Side-chain changes in a minibinder against a muconolactone isomerase domain-containing protein

The target was a muconolactone isomerase domain-containing protein, and the starting design was a 64-residue minibinder with three helices. All structures and outcomes here are a structural model's predictions, plausible but never measured.

Target: MKAFRHTLLALTLTLTGLTSMTAPSLAQAQATSTITTGVMVILTVKPGVTREQVMAVMPDEIRQTVQLYLNGKVREWYSKSDGRGVVFLLDAKDTAEAHAIMEGLPLAKQDLMDHDYIAVGPLLPLRLLLAKP

Starting binder: GLSAKEIFEEMKKVYYEIIEENPKFKENIEKMIKELEKIIDENPDDDEFIFDAMFQAAYEPLKR

Predicted structure:
Amino acid sequence: MKAFRHTLLALTLTLTGLTSMTAPSLAQAQATSTITTGVMVILTVKPGVTREQVMAVMPDEIRQTVQLYLNGKVREWYSKSDGRGVVFLLDAKDTAEAHAIMEGLPLAKQDLMDHDYIAVGPLLPLRLLLAKP
Amino acid sequence: GLSAKEIFEEMKKVYYEIIEENPKFKENIEKMIKELEKIIDENPDDDEFIFDAMFQAAYEPLKR
Repeated sequence: MKAFRHTLLALTLTLTGLTSMTAPSLAQAQATSTITTGVMVILTVKPGVTREQVMAVMPDEIRQTVQLYLNGKVREWYSKSDGRGVVFLLDAKDTAEAHAIMEGLPLAKQDLMDHDYIAVGPLLPLRLLLAKP
Repeated sequence: GLSAKEIFEEMKKVYYEIIEENPKFKENIEKMIKELEKIIDENPDDDEFIFDAMFQAAYEPLKR
């Protein structure tokens, strides 16, 4: 008996059933959610890379990341709580642009960091409200 | 490579350049530099500890 999973599916179907012609619209809006207004980049120090290796590059890294921040390319920045990296919110239109920005930095040029890219934009309900013709 | 003290001197140069162009960071950067100088004076032979302190502090004076 799989009632727990069917209960969740039934609740979902009931909601989409009441607005049955909008369920494809919600899925279509998700599928056409190509509006990217930024890219989150999770930068993690590679396994086996030492503090000494990172700090040898850090003076030049800080100089260049501050310039990106002051030029508006880095909108937000955070330290990871585990002490192993940073998170940037980049002013980039897609992950290719974000990748190009990150690959220009000294730590990336020396292959000391792993980068994970997450394209982001407005929350779906707000985006629908703002996109009215 | 470079010792922790040598890298700290390079870091200070960068932070002073930042202050010159962005005076709003001056107080926080100078406070961080003094704290790192104290750590270095108290632990002069512990490069790994100094490197860790510098890494942890690197963006702190620049945060909102």

The binder's first helix lay along target Met55, Pro59, Ile62 and Val66, with a salt bridge to target Arg63. Its third helix covered target Arg51, Met55 and Met58 and reached the strand residues Trp77 and Val86, while its tail ended beside target Tyr69. This design was the first reference, meaning the best so far, from which each variant was made and against which it was compared. All substitutions were in the binder.

1. Arg64→Pro replaced a terminal residue that hydrogen-bonded to target Tyr69 and the Arg75 backbone and formed a salt bridge with target Glu76. It was predicted to be neutral. Proline only grazed Tyr69, which suggests that those polar contacts brought little net gain.

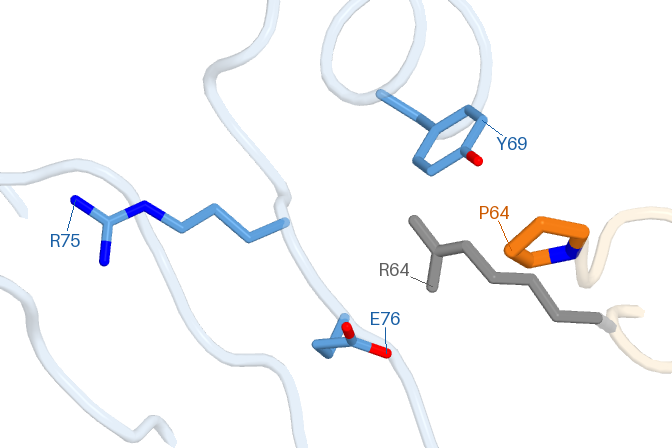
Arg64→Pro beside target Tyr69, Arg75 and Glu76, with the old side chain gray, the new one orange and target residues blue. Here and below, any dashes link polar atoms that lie close in one sampled model; the text follows the consensus of the predictions, so the two can differ.

2. In Glu21→Lys + Asn22→Gly + Glu27→Lys + Phe51→Met, neither glutamate had a stable target partner, Asn22 touched target Leu70, and Phe51 lay against target Arg51, Glu52 and Met55. Predicted binding hardly changed. Met51 kept the ring's partners, and a new contact between binder Phe25 and target Tyr69 may have offset the one lost at position 22.

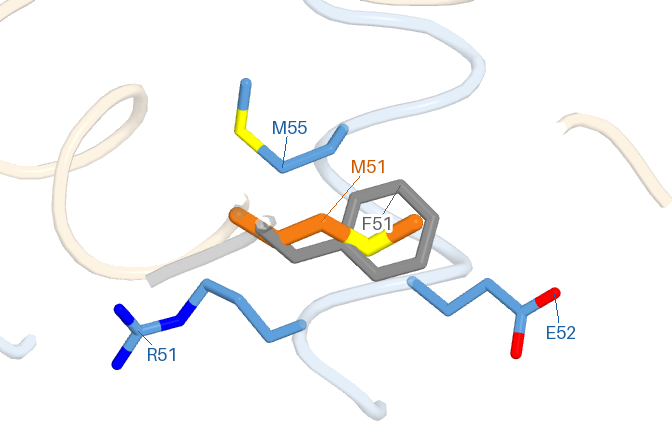
Phe51→Met with target Arg51, Glu52 and Met55.

3. Glu10→Leu + Asp52→Leu removed two acids, the first resting on target Pro59 and the second paired with target Arg51. The variant came out behind in the prediction. Both leucines kept the same neighbors, so the lost salt bridge was a plausible cause, though neither substitution was tested alone.

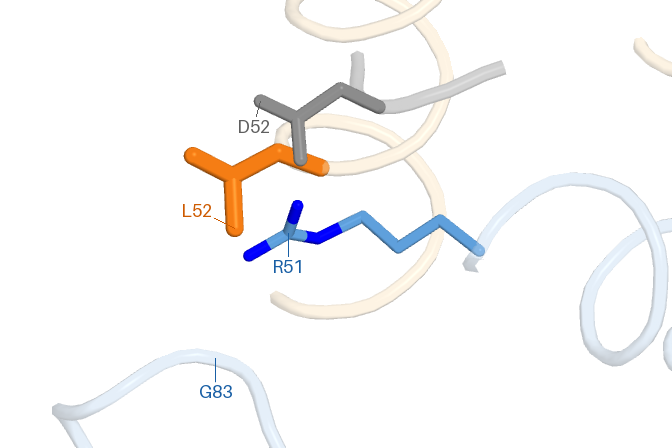
Asp52→Leu with target Arg51 and Gly83.

4. Val14→Trp + Ile18→Tyr + Phe51→Val + Met54→Phe altered both contact helices. Val14 had touched target Pro59, Ile62 and Arg63, Ile18 had met target Val66, and the other two shared target Met55. The set was expected to hurt badly. The binder could not be placed reliably, perhaps because three larger side chains crowded a close-fitting interface.

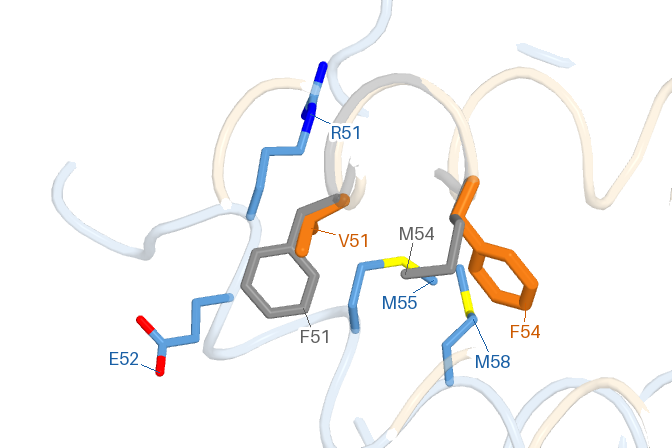
Phe51→Val + Met54→Phe laid onto the earlier pose, near target Arg51, Glu52, Met55 and Met58.

5. Leu2→Lys changed a loop residue that only brushed target Glu52. It was predicted to strengthen binding and became the reference. Lysine was just as peripheral, so the contacts did not explain the gain, although longer-range attraction to the glutamate is possible.

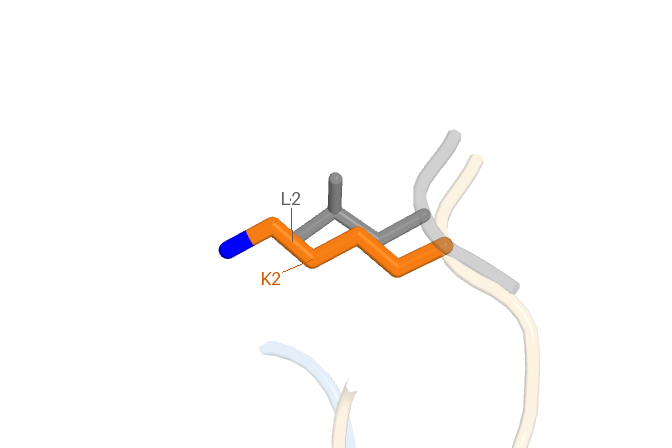
Leu2→Lys, with no target residue near enough to draw.

6. Glu48→Asp + Phe51→Met + Ala58→Gly + Tyr59→Phe reworked the third helix. Glu48 had no lasting contact, Phe51 touched target Arg51, Glu52 and Met55, and Ala58 met target Ile62. Tyr59 hydrogen-bonded to target Thr65 and lay against target Met58, Trp77 and Val86. The combination came out ahead in the prediction, and all four were carried forward. Asp48 gained a salt bridge and backbone hydrogen bond with target Arg51, while Phe59 settled among target Val45, Met58, Gly85 and Val86. Binder Pro61 also reached target Trp77 and Tyr78. Both charge pairing and ring burial could have contributed.

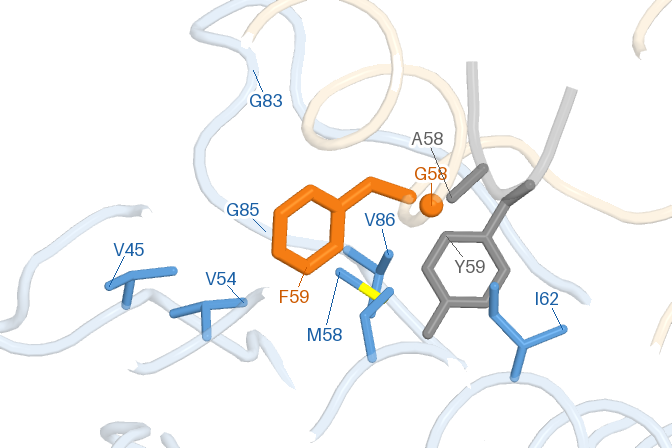
Tyr59→Phe + Ala58→Gly near target Val45, Met58, Ile62 and Val86, with the old binder laid onto the new pose.

7. Phe59→Arg + Glu60→Asp replaced that ring and shortened an acid that skimmed target Trp77 and Ser79. The pair was predicted to be strongly deleterious. No dependable pose emerged, probably because a largely nonpolar pocket offers a charged side chain little compensation for losing its water.

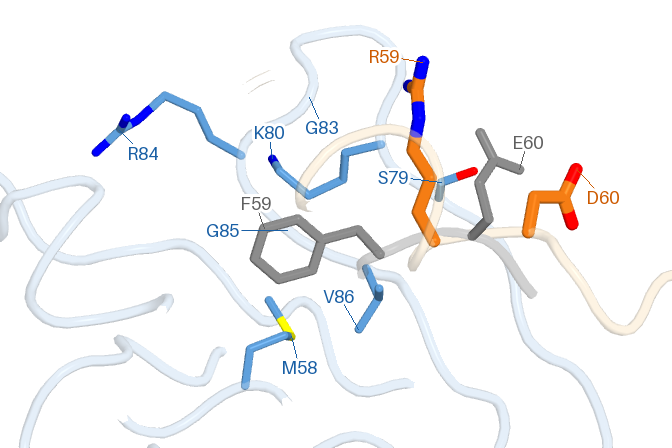
Phe59→Arg + Glu60→Asp laid onto the earlier pose, near target Met58, Ser79 and Val86.

8. Phe59→His changed only the ring lying against target Val45, Met58 and Val86. Predicted binding weakened sharply. Histidine kept the latter two contacts and made a backbone hydrogen bond with target Trp77, but lost Val45. The smaller, more polar ring likely filled the pocket less well.

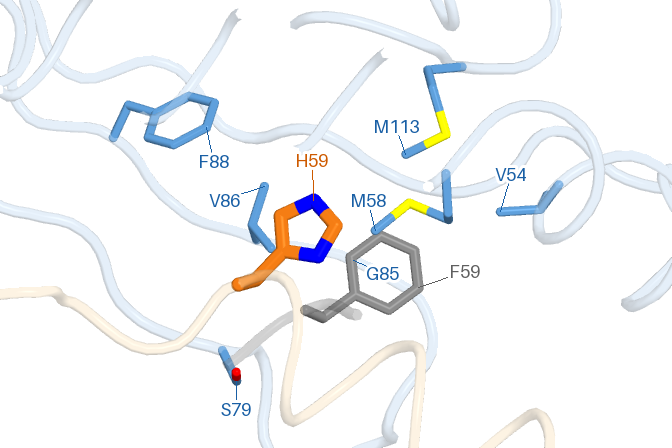
Phe59→His among target Val54, Met58, Val86 and Met113.

9. Glu60→Ala trimmed the loop residue at the edge of target Trp77 and Ser79. This was expected to hurt. Alanine made the same marginal contacts, leaving the loss without an obvious explanation at the interface.

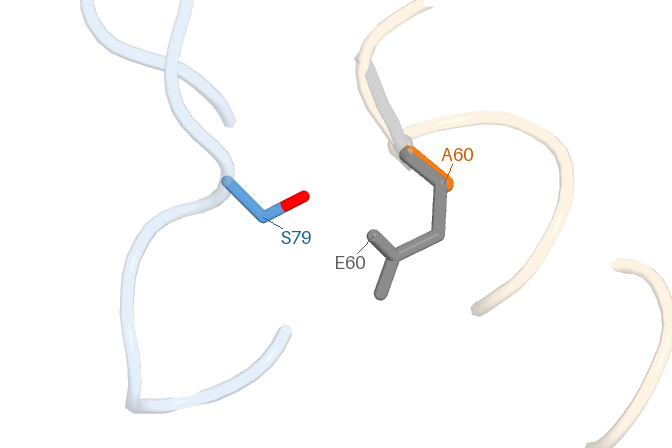
Glu60→Ala beside target Ser79.

10. Glu60→Phe + Pro61→Phe replaced the same glutamate and the proline resting on target Trp77 and Tyr78. The variant fell far behind in the prediction. Phe60 found no stable partner and Phe61 merely grazed target Val66. Proline's compact, rigid ring may have held the tail against the target strand.

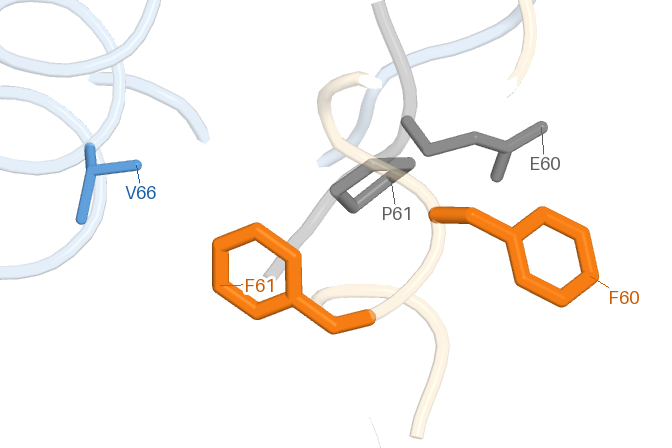
Glu60→Phe + Pro61→Phe near target Val66, with the old binder laid onto the new pose.

11. Phe59→Tyr restored the original hydroxyl to the ring beside target Val45, Met58 and Val86. It was predicted to weaken binding greatly. Tyrosine lay instead against target Ile62, Trp77 and Phe88 and hydrogen-bonded to Thr65, while binder Pro61 lost its strand contacts. The hydroxyl's need for a partner probably drew the ring out of the pocket. This single reversal supported a role for Phe59 in the gain of variant 6.

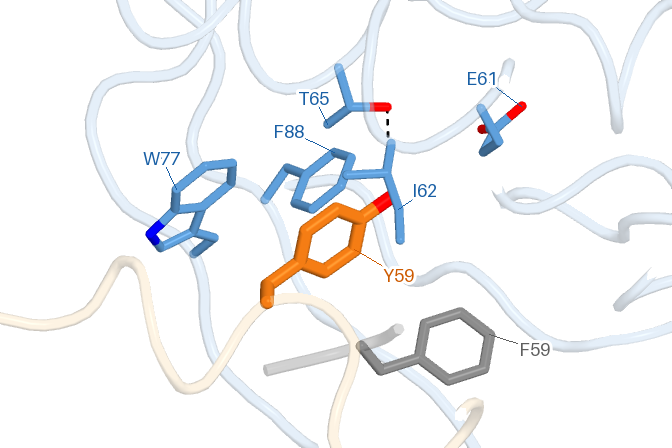
Phe59→Tyr near target Ile62, Thr65, Trp77 and Phe88, with the old binder laid onto the new pose.

12. Glu10→Ala + Asn22→Glu changed one residue on target Pro59 and another in faint contact with target Leu70. The prediction put it well behind, by a large margin. Ala10 still touched Pro59 and Glu22 leaned on Leu70, so the direct contacts did not account for the drop.

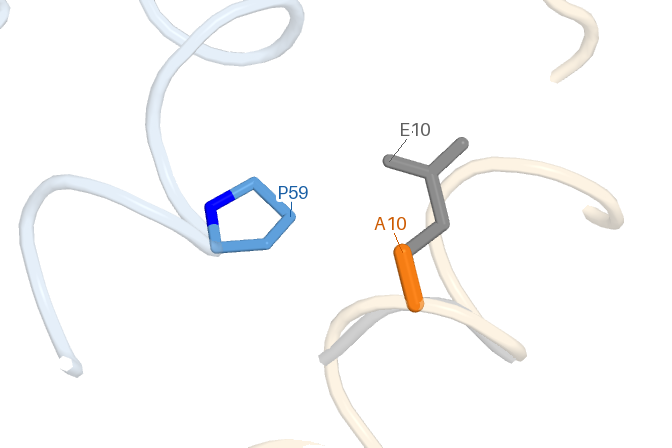
Glu10→Ala beside target Pro59.

13. Val14→Asp + Phe59→Trp replaced the valine between target Pro59, Ile62 and Arg63, along with the pocket ring. A large loss of binding was predicted, and the binder's placement became uncertain. A buried carboxylate, an oversized ring or both could have been responsible.

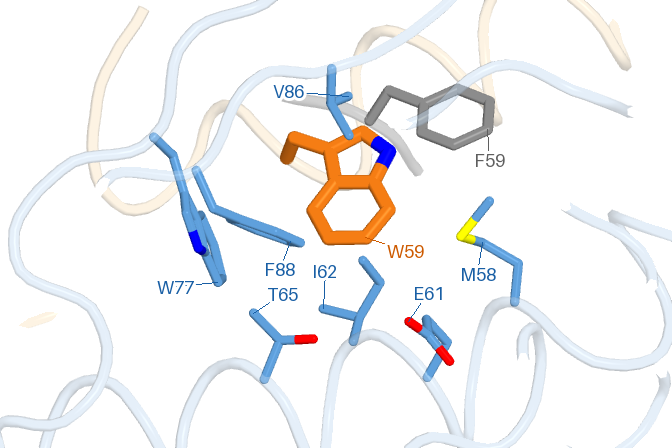
Phe59→Trp with target Met58, Ile62, Trp77 and Val86.

14. In Met54→Leu + Gly58→Ala, the methionine had rested on target Met55 and the glycine had scarcely reached target Met58 and Ile62. The pair was predicted to be deleterious. Leu54 drew back from Met55, while Ala58 pressed against target Met55 and Met58. Several contacts elsewhere disappeared, so the added methyl may have changed how the helix sat.

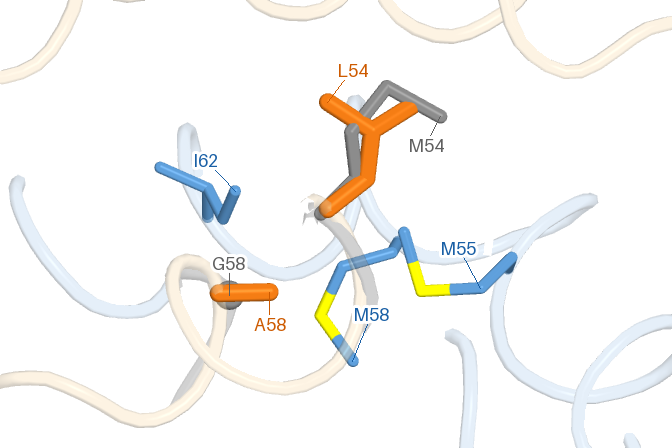
Met54→Leu + Gly58→Ala with target Met55, Met58 and Ile62.

15. Val14→Leu + Phe25→Tyr + Met51→Tyr + Leu62→Phe enlarged four side chains, whose target partners included Ile62, Leu70, Arg51 and Trp77, respectively. Together they were expected to hurt severely. The pose shifted, Leu14 lost Ile62, and binder positions 51, 52 and 55 all lost packing against target Arg51. The added bulk probably did not fit the earlier arrangement.

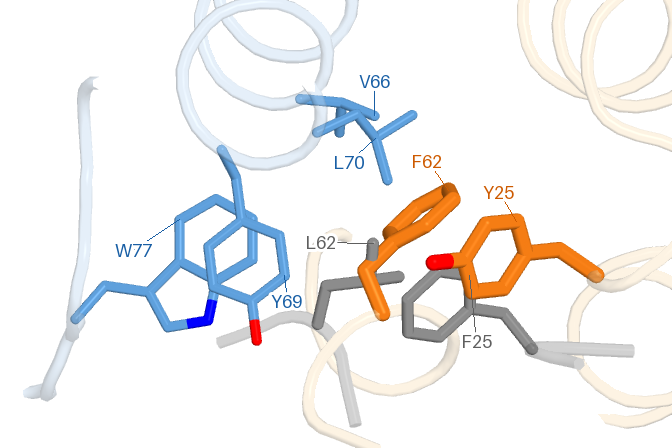
Phe25→Tyr + Leu62→Phe with target Val66, Tyr69, Leu70 and Trp77.

16. Ile7→Ser + Glu10→Ile + Asn22→Gly + Gly58→Ala involved two residues on target Pro59, with Ile7 also covering target Met55, and two with only glancing contacts. This variant came out far behind in the prediction. Ser7 held no stable contact, Ile10 stayed on Pro59, and Ala58 met target Met58. Lost hydrophobic packing at position 7 and the methyl at 58 were both suspects.

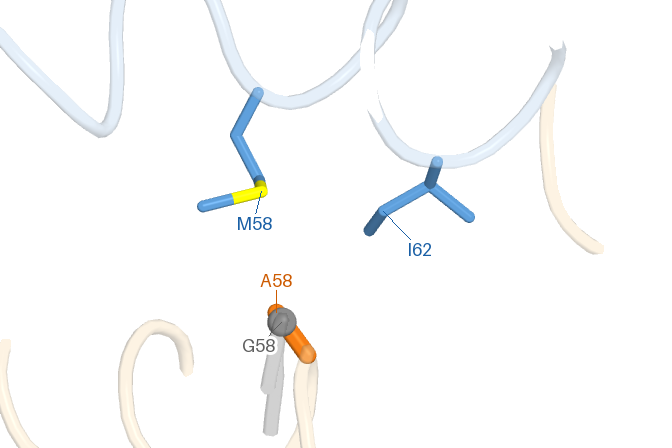
Gly58→Ala beside target Met58 and Ile62.

17. Met54→Leu + Arg64→Pro changed the methionine on target Met55 and the terminal arginine, which in this reference had no lasting partner. The pair was predicted to be beneficial and was kept. Leu54 only brushed Met55, while Pro64 and binder Phe25 lay against target Tyr69. Proline may have been more useful than in variant 1 because no arginine contacts were sacrificed, though neither substitution could be credited alone. The result also made Ala58 the likelier problem in variant 14.

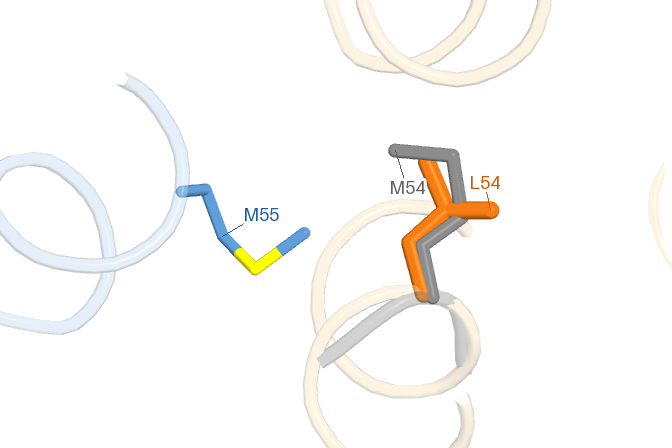
Met54→Leu beside target Met55.

Variant 17 was the best design overall, far ahead of the start in the prediction and with a confidently modelled interface. It carried Leu2→Lys + Glu48→Asp + Phe51→Met + Met54→Leu + Ala58→Gly + Tyr59→Phe + Arg64→Pro.

Final binder: GKSAKEIFEEMKKVYYEIIEENPKFKENIEKMIKELEKIIDENPDDDDFIMDALFQAGFEPLKP

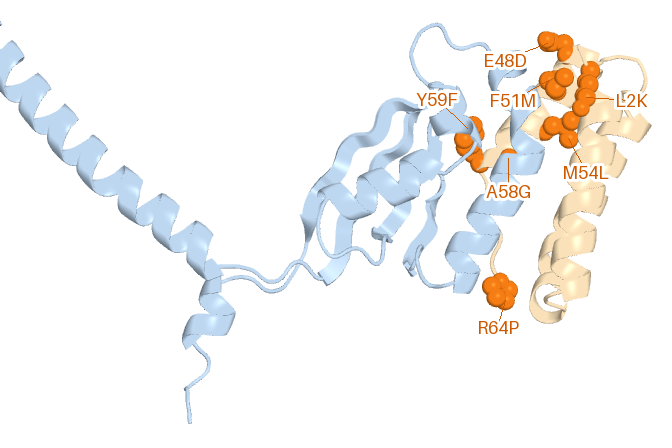
The final complex, with the target pale blue, the binder pale orange and side chains that differ from the start as orange spheres.

Above all, the predictions favored phenylalanine at binder position 59, in a pocket lined by target Val45, Val54, Met58, Val86, Leu107 and Met113. Around it, the preferred design had aliphatic side chains at binder positions 7, 11, 14 and 18 along the target helix, phenylalanines at 25 and 55, and glycine at 58. Acids at binder positions 48 and 52 paired with target Arg51, and one at 17 with target Arg63. In the tail, the predictions favored keeping Glu60 and Pro61, with Leu62 and Pro64 covering target Trp77 and Tyr69. They argued most directly against a polar ring at 59 and, less certainly because substitutions came in groups, against charge at 14 or 59 and extra bulk across the contact face.